User: What surface does this antibody Fv cover on its target, an ASCH domain-containing protein from Rhizobiaceae?

Target: MTQEIGLAEQFIPLINAGVKTATVRMGRRRYEIGPAELVTRKTRIPIMIEHVSFRQFSELTEQDAKLDGFAHRDELLQTLQTFYPSIELSSPVTIVRFIRV

Starting Fv: VH: EVQLVESGGGLVQPGGSLRLSCAASGFTSSSAPIHWVRQAPGKGLEWVASISRLLDSTYYADSVKGRFTISADTSKNTAYLQMNSLRAEDTAVYYCARKESPDFEYWGQGTLVTVSS VL: DIQMTQSPSSLSASVGDRVTITCRASQRGNPGDFFAWYQQKPGKAPKLLIYSADDLASGVPSRFSGSRSGTDFTLTISSLQPEDFATYYCQQQYAPGSATFGQGTKVEIK

In silico complex, binder last:
Amino acid sequence: MTQEIGLAEQFIPLINAGVKTATVRMGRRRYEIGPAELVTRKTRIPIMIEHVSFRQFSELTEQDAKLDGFAHRDELLQTLQTFYPSIELSSPVTIVRFIRV
Amino acid sequence: EVQLVESGGGLVQPGGSLRLSCAASGFTSSSAPIHWVRQAPGKGLEWVASISRLLDSTYYADSVKGRFTISADTSKNTAYLQMNSLRAEDTAVYYCARKESPDFEYWGQGTLVTVSS
Amino acid sequence: DIQMTQSPSSLSASVGDRVTITCRASQRGNPGDFFAWYQQKPGKAPKLLIYSADDLASGVPSRFSGSRSGTDFTLTISSLQPEDFATYYCQQQYAPGSATFGQGTKVEIK
Repeated sequence: MTQEIGLAEQFIPLINAGVKTATVRMGRRRYEIGPAELVTRKTRIPIMIEHVSFRQFSELTEQDAKLDGFAHRDELLQTLQTFYPSIELSSPVTIVRFIRV
Repeated sequence: EVQLVESGGGLVQPGGSLRLSCAASGFTSSSAPIHWVRQAPGKGLEWVASISRLLDSTYYADSVKGRFTISADTSKNTAYLQMNSLRAEDTAVYYCARKESPDFEYWGQGTLVTVSS
Repeated sequence: DIQMTQSPSSLSASVGDRVTITCRASQRGNPGDFFAWYQQKPGKAPKLLIYSADDLASGVPSRFSGSRSGTDFTLTISSLQPEDFATYYCQQQYAPGSATFGQGTKVEIK
């Protein structure tokens, strides 16, 4: 019963390079600190969740973007709108910070 | 029923203007980006412009930048493409498109714009 | 200044053939960029087939598949059916919000 976090295949290189150490999900999602897996259609990547925090979508920062593997906040926000077309400025989001094991 | 309907196409002389409309109905959210894509007769697809009202952002292809303006009216669930300084090469069917989810994208039927003397 | 170069521009094939269409981006995009494949039949709007490089869109048959290697993207139809004769377009959607289509590949009956 290991926790699973979905990951789009395009982000695997950023995980492997160590530049993506966080992920953002729409909603207030429950995650426990400890073992988990990033899951794509083809691959499972073991991780250790180290921190879980909540923000409104509008409150995401440049640092949140960099930890998620983006150069700028606007790239993070546009990408989230693409994954979650119904997202609003006040929508809750969950930030999961992790290390690869 | 989810629908996108384009309107406002027609015949216009070079240098003229037209405003296209993309009316949306049945979508669960009004915040998803709306895109304009055109197709010249016998040619391929060309992205023209996009608007994200959520992020207060507009984006344009280089070929139309400075001449076309995309906008939206939330109260009418309608996006607009104002086309100024029209040229013969702007002749195309203009589609609007919008995602309901990452795996499902709606397109309108298209509206024909002909720029000719 | 990003371009999508699609190959071939047309091909002829028989029902049951495996068909492969490729698309190359002129540069590596941003991490949030999406890559898509569309099918278009004459007189109709395009239909989304593949999003995020290799995910099937809603209602698309499993004989369609997509793949990515660096800046190279591939659409494969494992066993061509009569309804698959159409023009196919690749598209890269660039964060924060622009997009570029390939020039198209017409798949014709042999």

Model: It covers the helical stretches around Gln10 and Gln81, plus neighboring loops. All structures and outcomes here are computed, not measured. Binder residues are marked HC (heavy chain) or LC (light chain), numbered sequentially along each; unmarked residues are the target's. Each design is built on and compared with the incumbent, the best so far.

User: LC A95G changes a CDR-L3 alanine that grazes Glu75 and Thr79. Is predicted binding up, down, or flat?

Model: Flat, so the starting design stays. Glycine only brushes Gln78, and the methyl group probably contributes little.

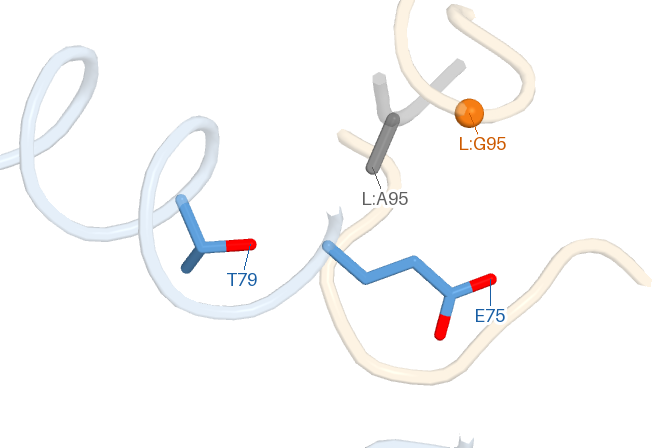
LC A95G near Glu75 and Thr79, with the old side chain gray, the new orange and target residues blue. Only one of the repeated predictions is pictured each time, with dashes for its possible hydrogen bonds; the description keeps to bonds found in a majority of the models.

User: HC P102I replaces a CDR-H3 proline resting on Phe83 and Pro85. Is that predicted to be beneficial, detrimental, or neutral?

Model: Beneficial, and it becomes the incumbent. Isoleucine leaves Pro85 but stays on Phe83, whose ring may suit a branched hydrophobic partner.

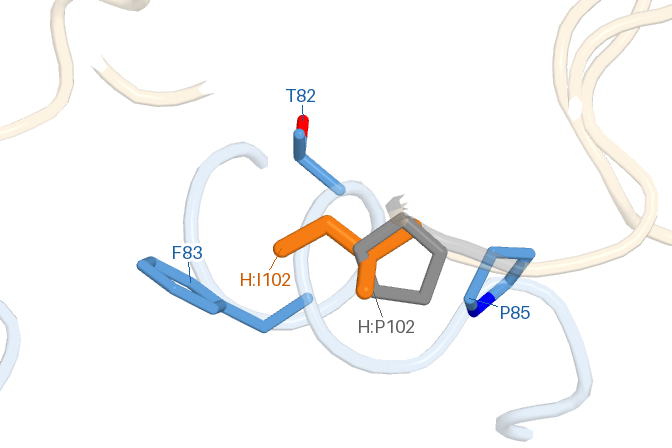
HC P102I with Thr82, Phe83 and Pro85.

User: HC F104E alters a CDR-H3 residue with no lasting target contact. Do we lose predicted affinity?

Model: No, we gain it, and the mutation is kept. Glutamate makes no steady contact either, so the effect may be indirect. Hydrogen bonds appear from LC Asn30 to Glu75 and LC Ser52 to Gln10, while CDR-H1 loses contacts with Ser86 and Ile87.

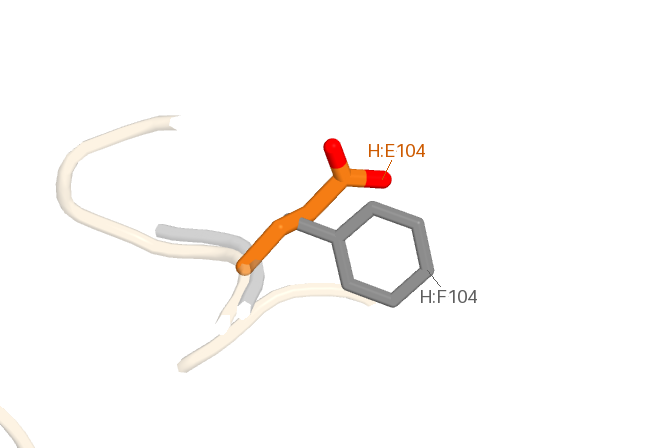
HC F104E, with no target residue close enough to draw.

User: HC L55F changes a CDR-H2 leucine lying against Phe57, Leu77, Gln78 and Gln81. Is modelled binding tighter than the incumbent's?

Model: No, it is weaker, so leucine stays. The ring touches the same residues, leaving no local explanation, although LC Asn30 loses its bond to Glu75 and LC Asp54 its salt bridge to Lys42.

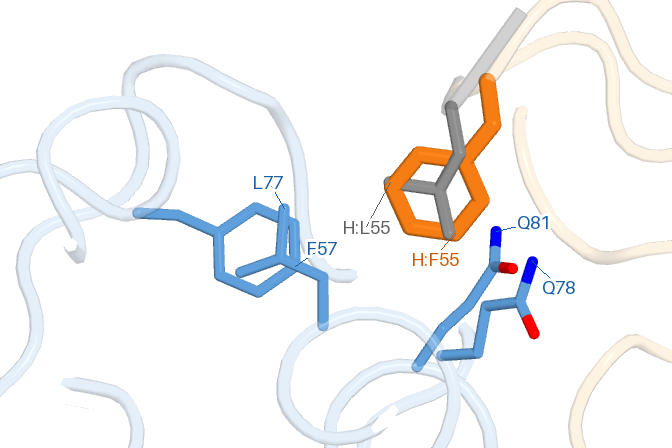
HC L55F with Phe57, Leu77, Gln78 and Gln81.

User: HC S52G removes a CDR-H2 serine's side chain, and that serine hydrogen-bonds to Gln81. Does the prediction go up, down, or stay flat?

Model: Far down. Glycine has no stable contact, suggesting that the polar link to Gln81 matters.

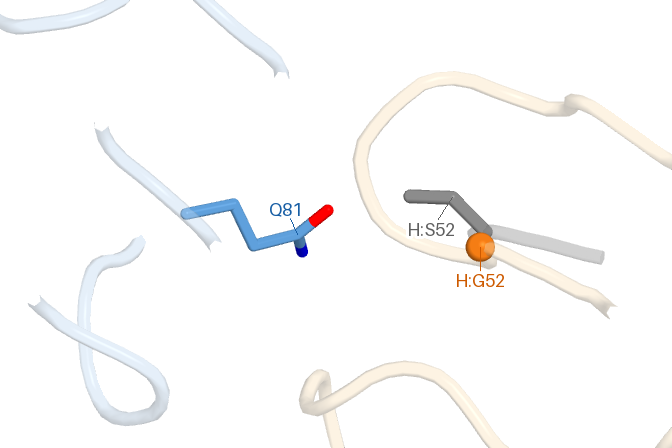
HC S52G beside Gln81.

User: And which label does the prediction give HC S52A, at that same Gln81 partner?

Model: Detrimental, so serine remains. Alanine barely reaches Gln81, and a methyl cannot hydrogen-bond, which again points to the missing hydroxyl.

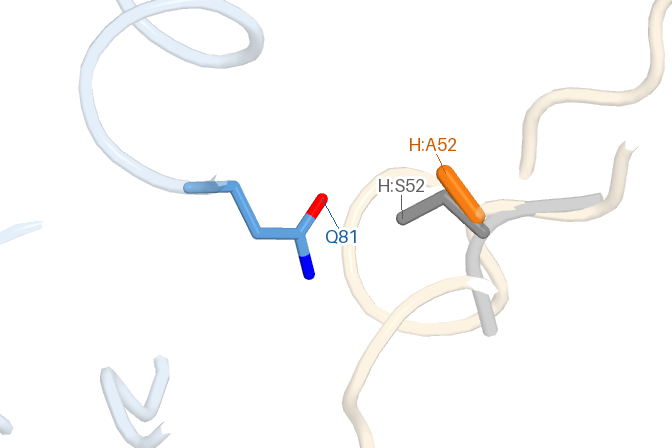
HC S52A beside Gln81.

User: LC D33T replaces a CDR-L1 aspartate whose backbone bonds to Gln10. Does computed affinity fall?

Model: No, it rises, giving a new incumbent. The backbone bond persists, and HC Ser29 picks up Ser86 and Glu88 as some LC polar contacts lapse. Shedding a negative charge may help, but the local contacts don't show why.

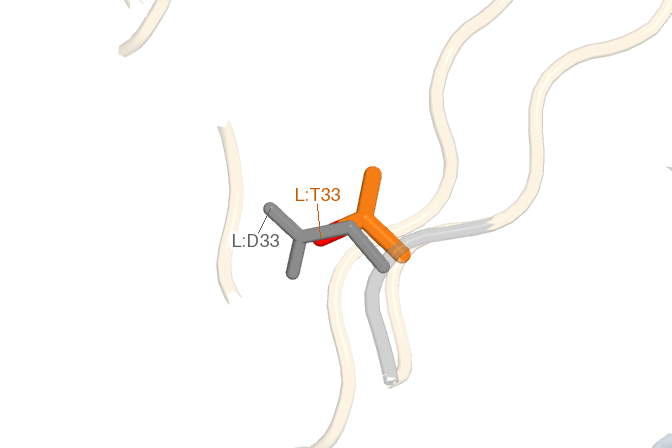
LC D33T, with no target residue near enough to show.

User: HC I102P restores proline where isoleucine now lies on Thr82 and Phe83. Is tighter binding expected?

Model: No, much weaker, so isoleucine stays. Proline trades Thr82 for Pro85, supporting the idea that covering Thr82 and Phe83 is more useful.

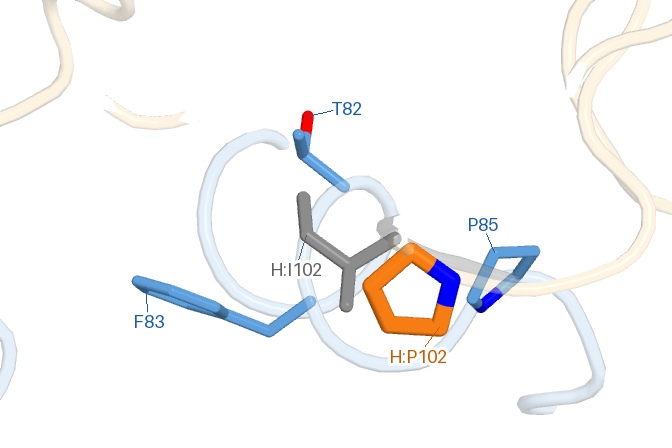
HC I102P with Thr82, Phe83 and Pro85.

User: LC F34K changes the CDR-L1 ring covering Thr79, Thr82 and Phe83. Up, down, or flat in the model?

Model: Sharply down, and it is dropped. Lysine reaches Thr82 and Phe83 but not Thr79, and HC Ile102 loses Thr82. A flexible, charged chain probably fits this largely nonpolar patch poorly.

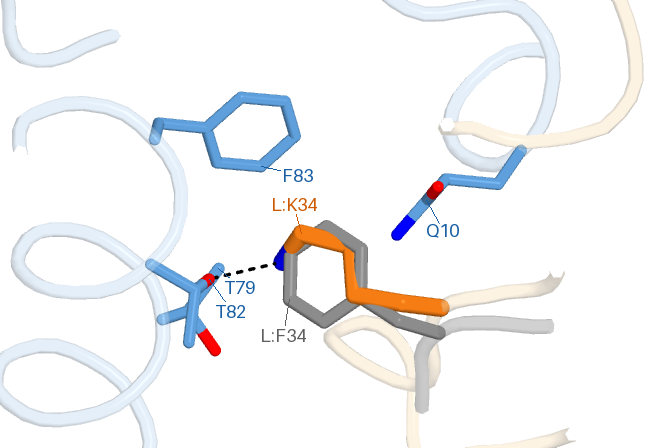
LC F34K with Gln10, Thr79, Thr82 and Phe83.

User: LC G32D adds a side chain where CDR-L1 skims Gln10, Phe70 and Thr79. What is its predicted label?

Model: Strongly detrimental, so glycine stays. Aspartate presses against Phe70 and Glu75, likely combining crowding with repulsion between like charges.

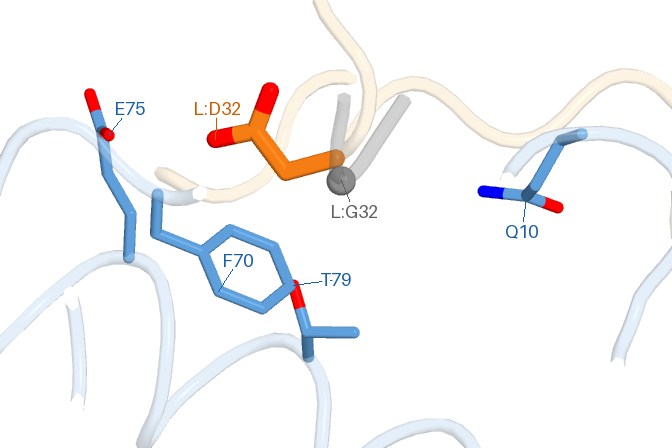
LC G32D with Gln10, Phe70, Glu75 and Thr79.

User: Take HC S52N/Y59P with LC T33R. The serine bonds to Gln81, the CDR-H2 tyrosine grazes Gln78, and the threonine's backbone bonds to Gln10. Do we lose modelled affinity?

Model: Yes, a great deal, so none is kept. Asparagine maintains the Gln81 bond, but proline and arginine make no steady contact, and CDR-H1 lets go of Glu88. Those losses may be responsible, though no mutation is isolated.

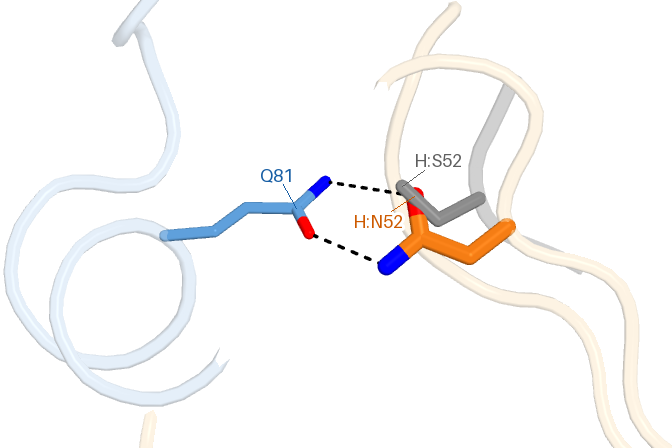
HC S52N beside Gln81.

User: In LC N30S/T33S/P96N, the CDR-L1 asparagine brushes Glu75, the threonine holds Gln10 by its backbone, and the CDR-L3 proline skims Asp74 and Gln78. Is predicted binding tighter?

Model: No, it is essentially unchanged, and the incumbent stands. The serines preserve the old contacts. LC Asn96 and LC Ala95 gain backbone bonds to Gln78 while LC Gly97 loses its own, perhaps an even exchange.

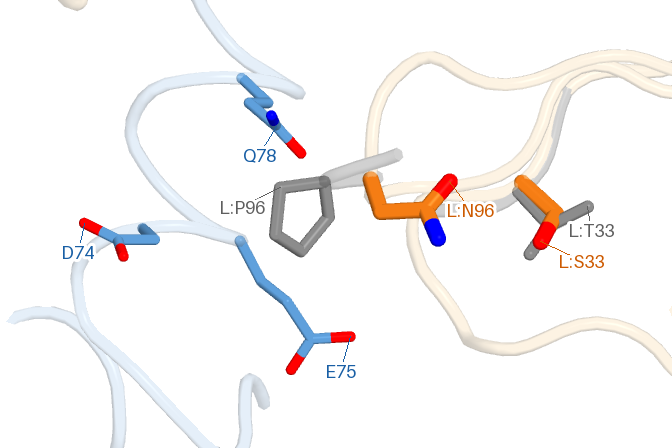
LC T33S/P96N with Asp74, Glu75 and Gln78.

User: Consider HC S29I/L55S with LC A95H. The CDR-H1 serine meets Ser86 and Glu88, the leucine covers Phe57, Leu77, Gln78 and Gln81, and the alanine now rests on Gln78. Which way does predicted binding move?

Model: Steeply down, so all are discarded. Histidine still meets Gln78, but isoleucine loses contact and the new serine only grazes Gln78. Uncovering Phe57 and Leu77 is a plausible cost, inseparable here from losing the Glu88 bond.

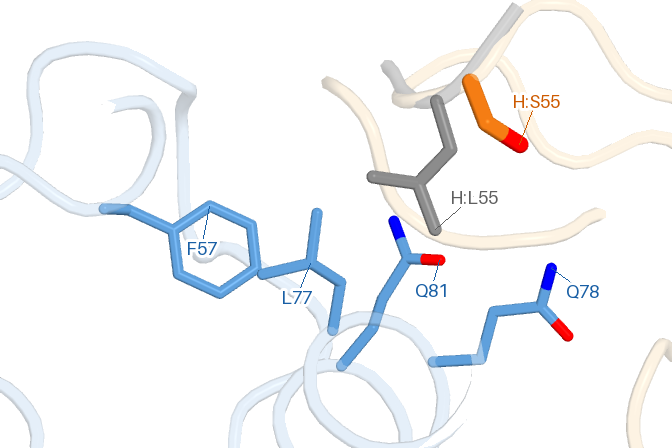
HC L55S with Phe57, Leu77, Gln78 and Gln81.

User: HC S52N/L55F with LC P96L changes the serine bonded to Gln81, that same leucine, and the proline skimming Asp74 and Gln78. Beneficial, detrimental, or neutral by prediction?

Model: Beneficial, and all three enter the incumbent. HC Asn52 bonds to both Gln78 and Gln81, HC Phe55 covers Phe57, Leu77 and Gln78, and LC Leu96 lies along Asp74, Glu75 and Gln78. An amide suits glutamine partners, but no mutation earns the credit alone. HC L55F by itself fared worse in an earlier background, so context probably matters.

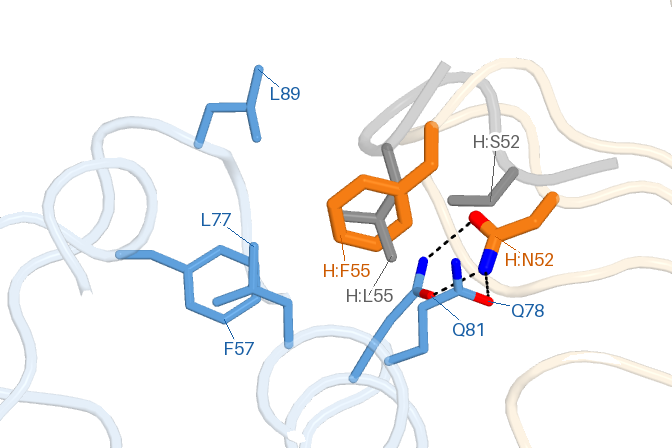
HC S52N/L55F with Phe57, Leu77, Gln78, Gln81 and Leu89.

User: LC L96H replaces that leucine along Asp74, Glu75 and Gln78. Does expected affinity drop?

Model: No, it holds about level, and leucine stays. Histidine merely brushes Gln78, while the bonds from HC Asn52 to Gln78 and LC Tyr94 to Glu75 disappear. Those contacts therefore seem dispensable.

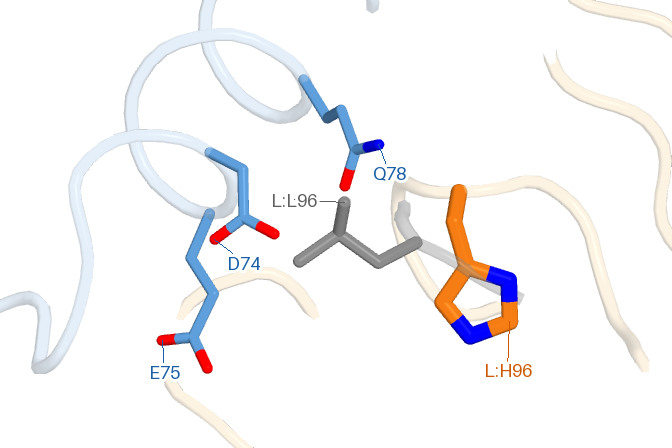
LC L96H with Asp74, Glu75 and Gln78.

User: LC G32L changes the glycine lightly touching Gln10, Phe70, Glu75 and Thr79. Does it bind more tightly in the model?

Model: No, more weakly, so glycine remains. Leucine settles against Phe70 and Glu75. Since an uncharged side chain also hurts, the loop probably needs glycine's small size or backbone freedom.

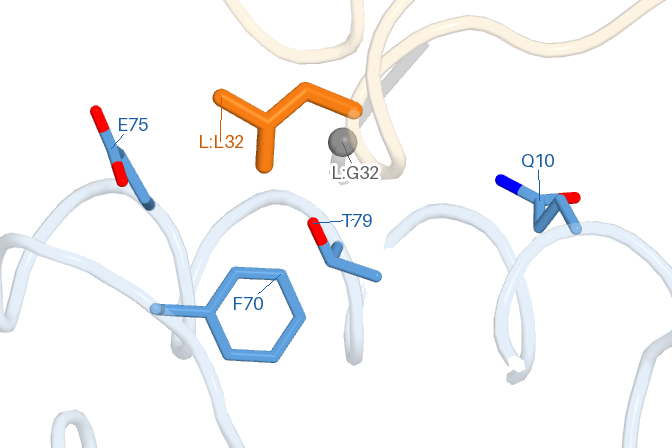
LC G32L with Gln10, Phe70, Glu75 and Thr79.

User: LC T33I/F34Y/L96F alters the threonine bonded to Gln10, the ring on Gln10, Thr79, Thr82 and Phe83, and the leucine along Asp74, Glu75 and Gln78. Is the prediction up, down, or flat?

Model: Far down, and none is adopted. Isoleucine keeps the backbone bond, but tyrosine retains only Thr82 and the new phenylalanine only Asp74. The added hydroxyl may displace the ring from Phe83, though the mutations cannot be separated.

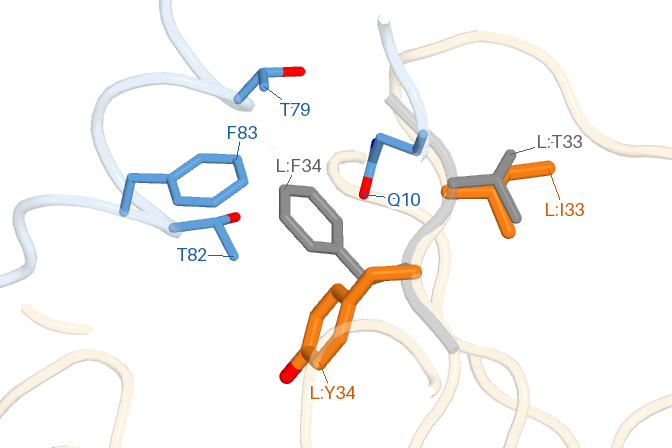
LC T33I/F34Y with Gln10, Thr79, Thr82 and Phe83.

User: HC F55Q replaces the ring on Phe57, Leu77 and Gln78. How does the prediction label it?

Model: Strongly detrimental, so phenylalanine stays. Glutamine bonds to the Asp74 backbone and still touches Leu77 and Gln78, but loses Phe57. A hydrogen bond apparently cannot replace hydrophobic cover here.

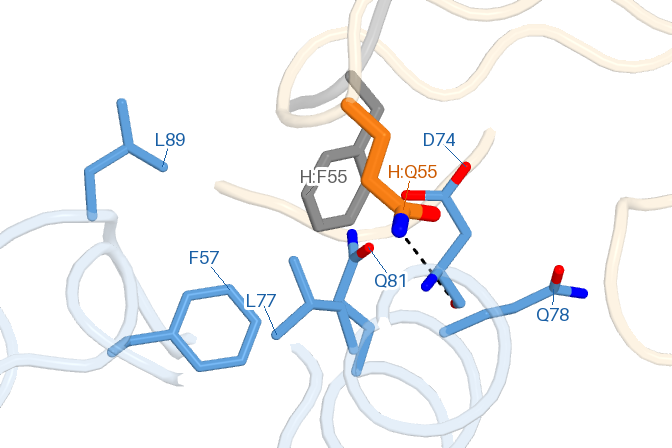
HC F55Q with Phe57, Asp74, Leu77, Gln78, Gln81 and Leu89.

User: Which design is best overall?

Model: The one carrying HC S52N/L55F/P102I/F104E and LC D33T/P96L. It is predicted to bind far better than the start, with a confidently modelled interface.

Final Fv: VH: EVQLVESGGGLVQPGGSLRLSCAASGFTSSSAPIHWVRQAPGKGLEWVASINRLFDSTYYADSVKGRFTISADTSKNTAYLQMNSLRAEDTAVYYCARKESIDEEYWGQGTLVTVSS VL: DIQMTQSPSSLSASVGDRVTITCRASQRGNPGTFFAWYQQKPGKAPKLLIYSADDLASGVPSRFSGSRSGTDFTLTISSLQPEDFATYYCQQQYALGSATFGQGTKVEIK

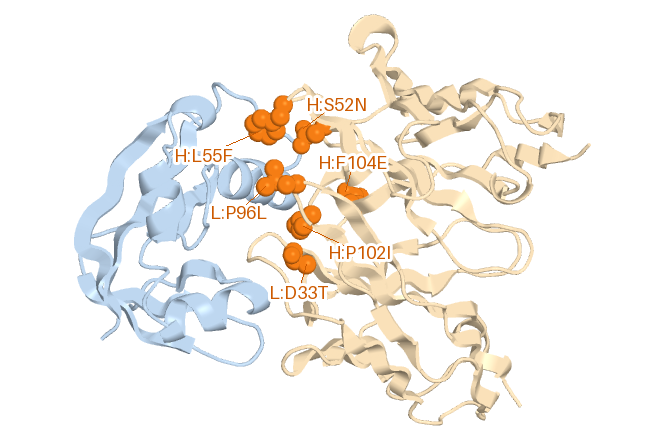
The final complex, with the target pale blue, the binder pale orange and side chains differing from the start as orange spheres.

User: What does this target want from a binder?

Model: The predictions favor hydrophobic cover on either side of a polar link to Gln81. That means serine or asparagine at HC 52 for the hydrogen bond, leucine or phenylalanine at HC 55 against Phe57 and Leu77, and isoleucine at HC 102 with phenylalanine at LC 34 over Thr82 and Phe83. They also favor glycine at LC 32, threonine over aspartate at LC 33 and, for unclear reasons, glutamate at HC 104. LC 95 and 96 look more tolerant.

They disfavor losing the polar side chain at HC 52, a polar residue at HC 55, proline at HC 102, lysine at LC 34, and added bulk at LC 32, especially a negative charge beside Glu75.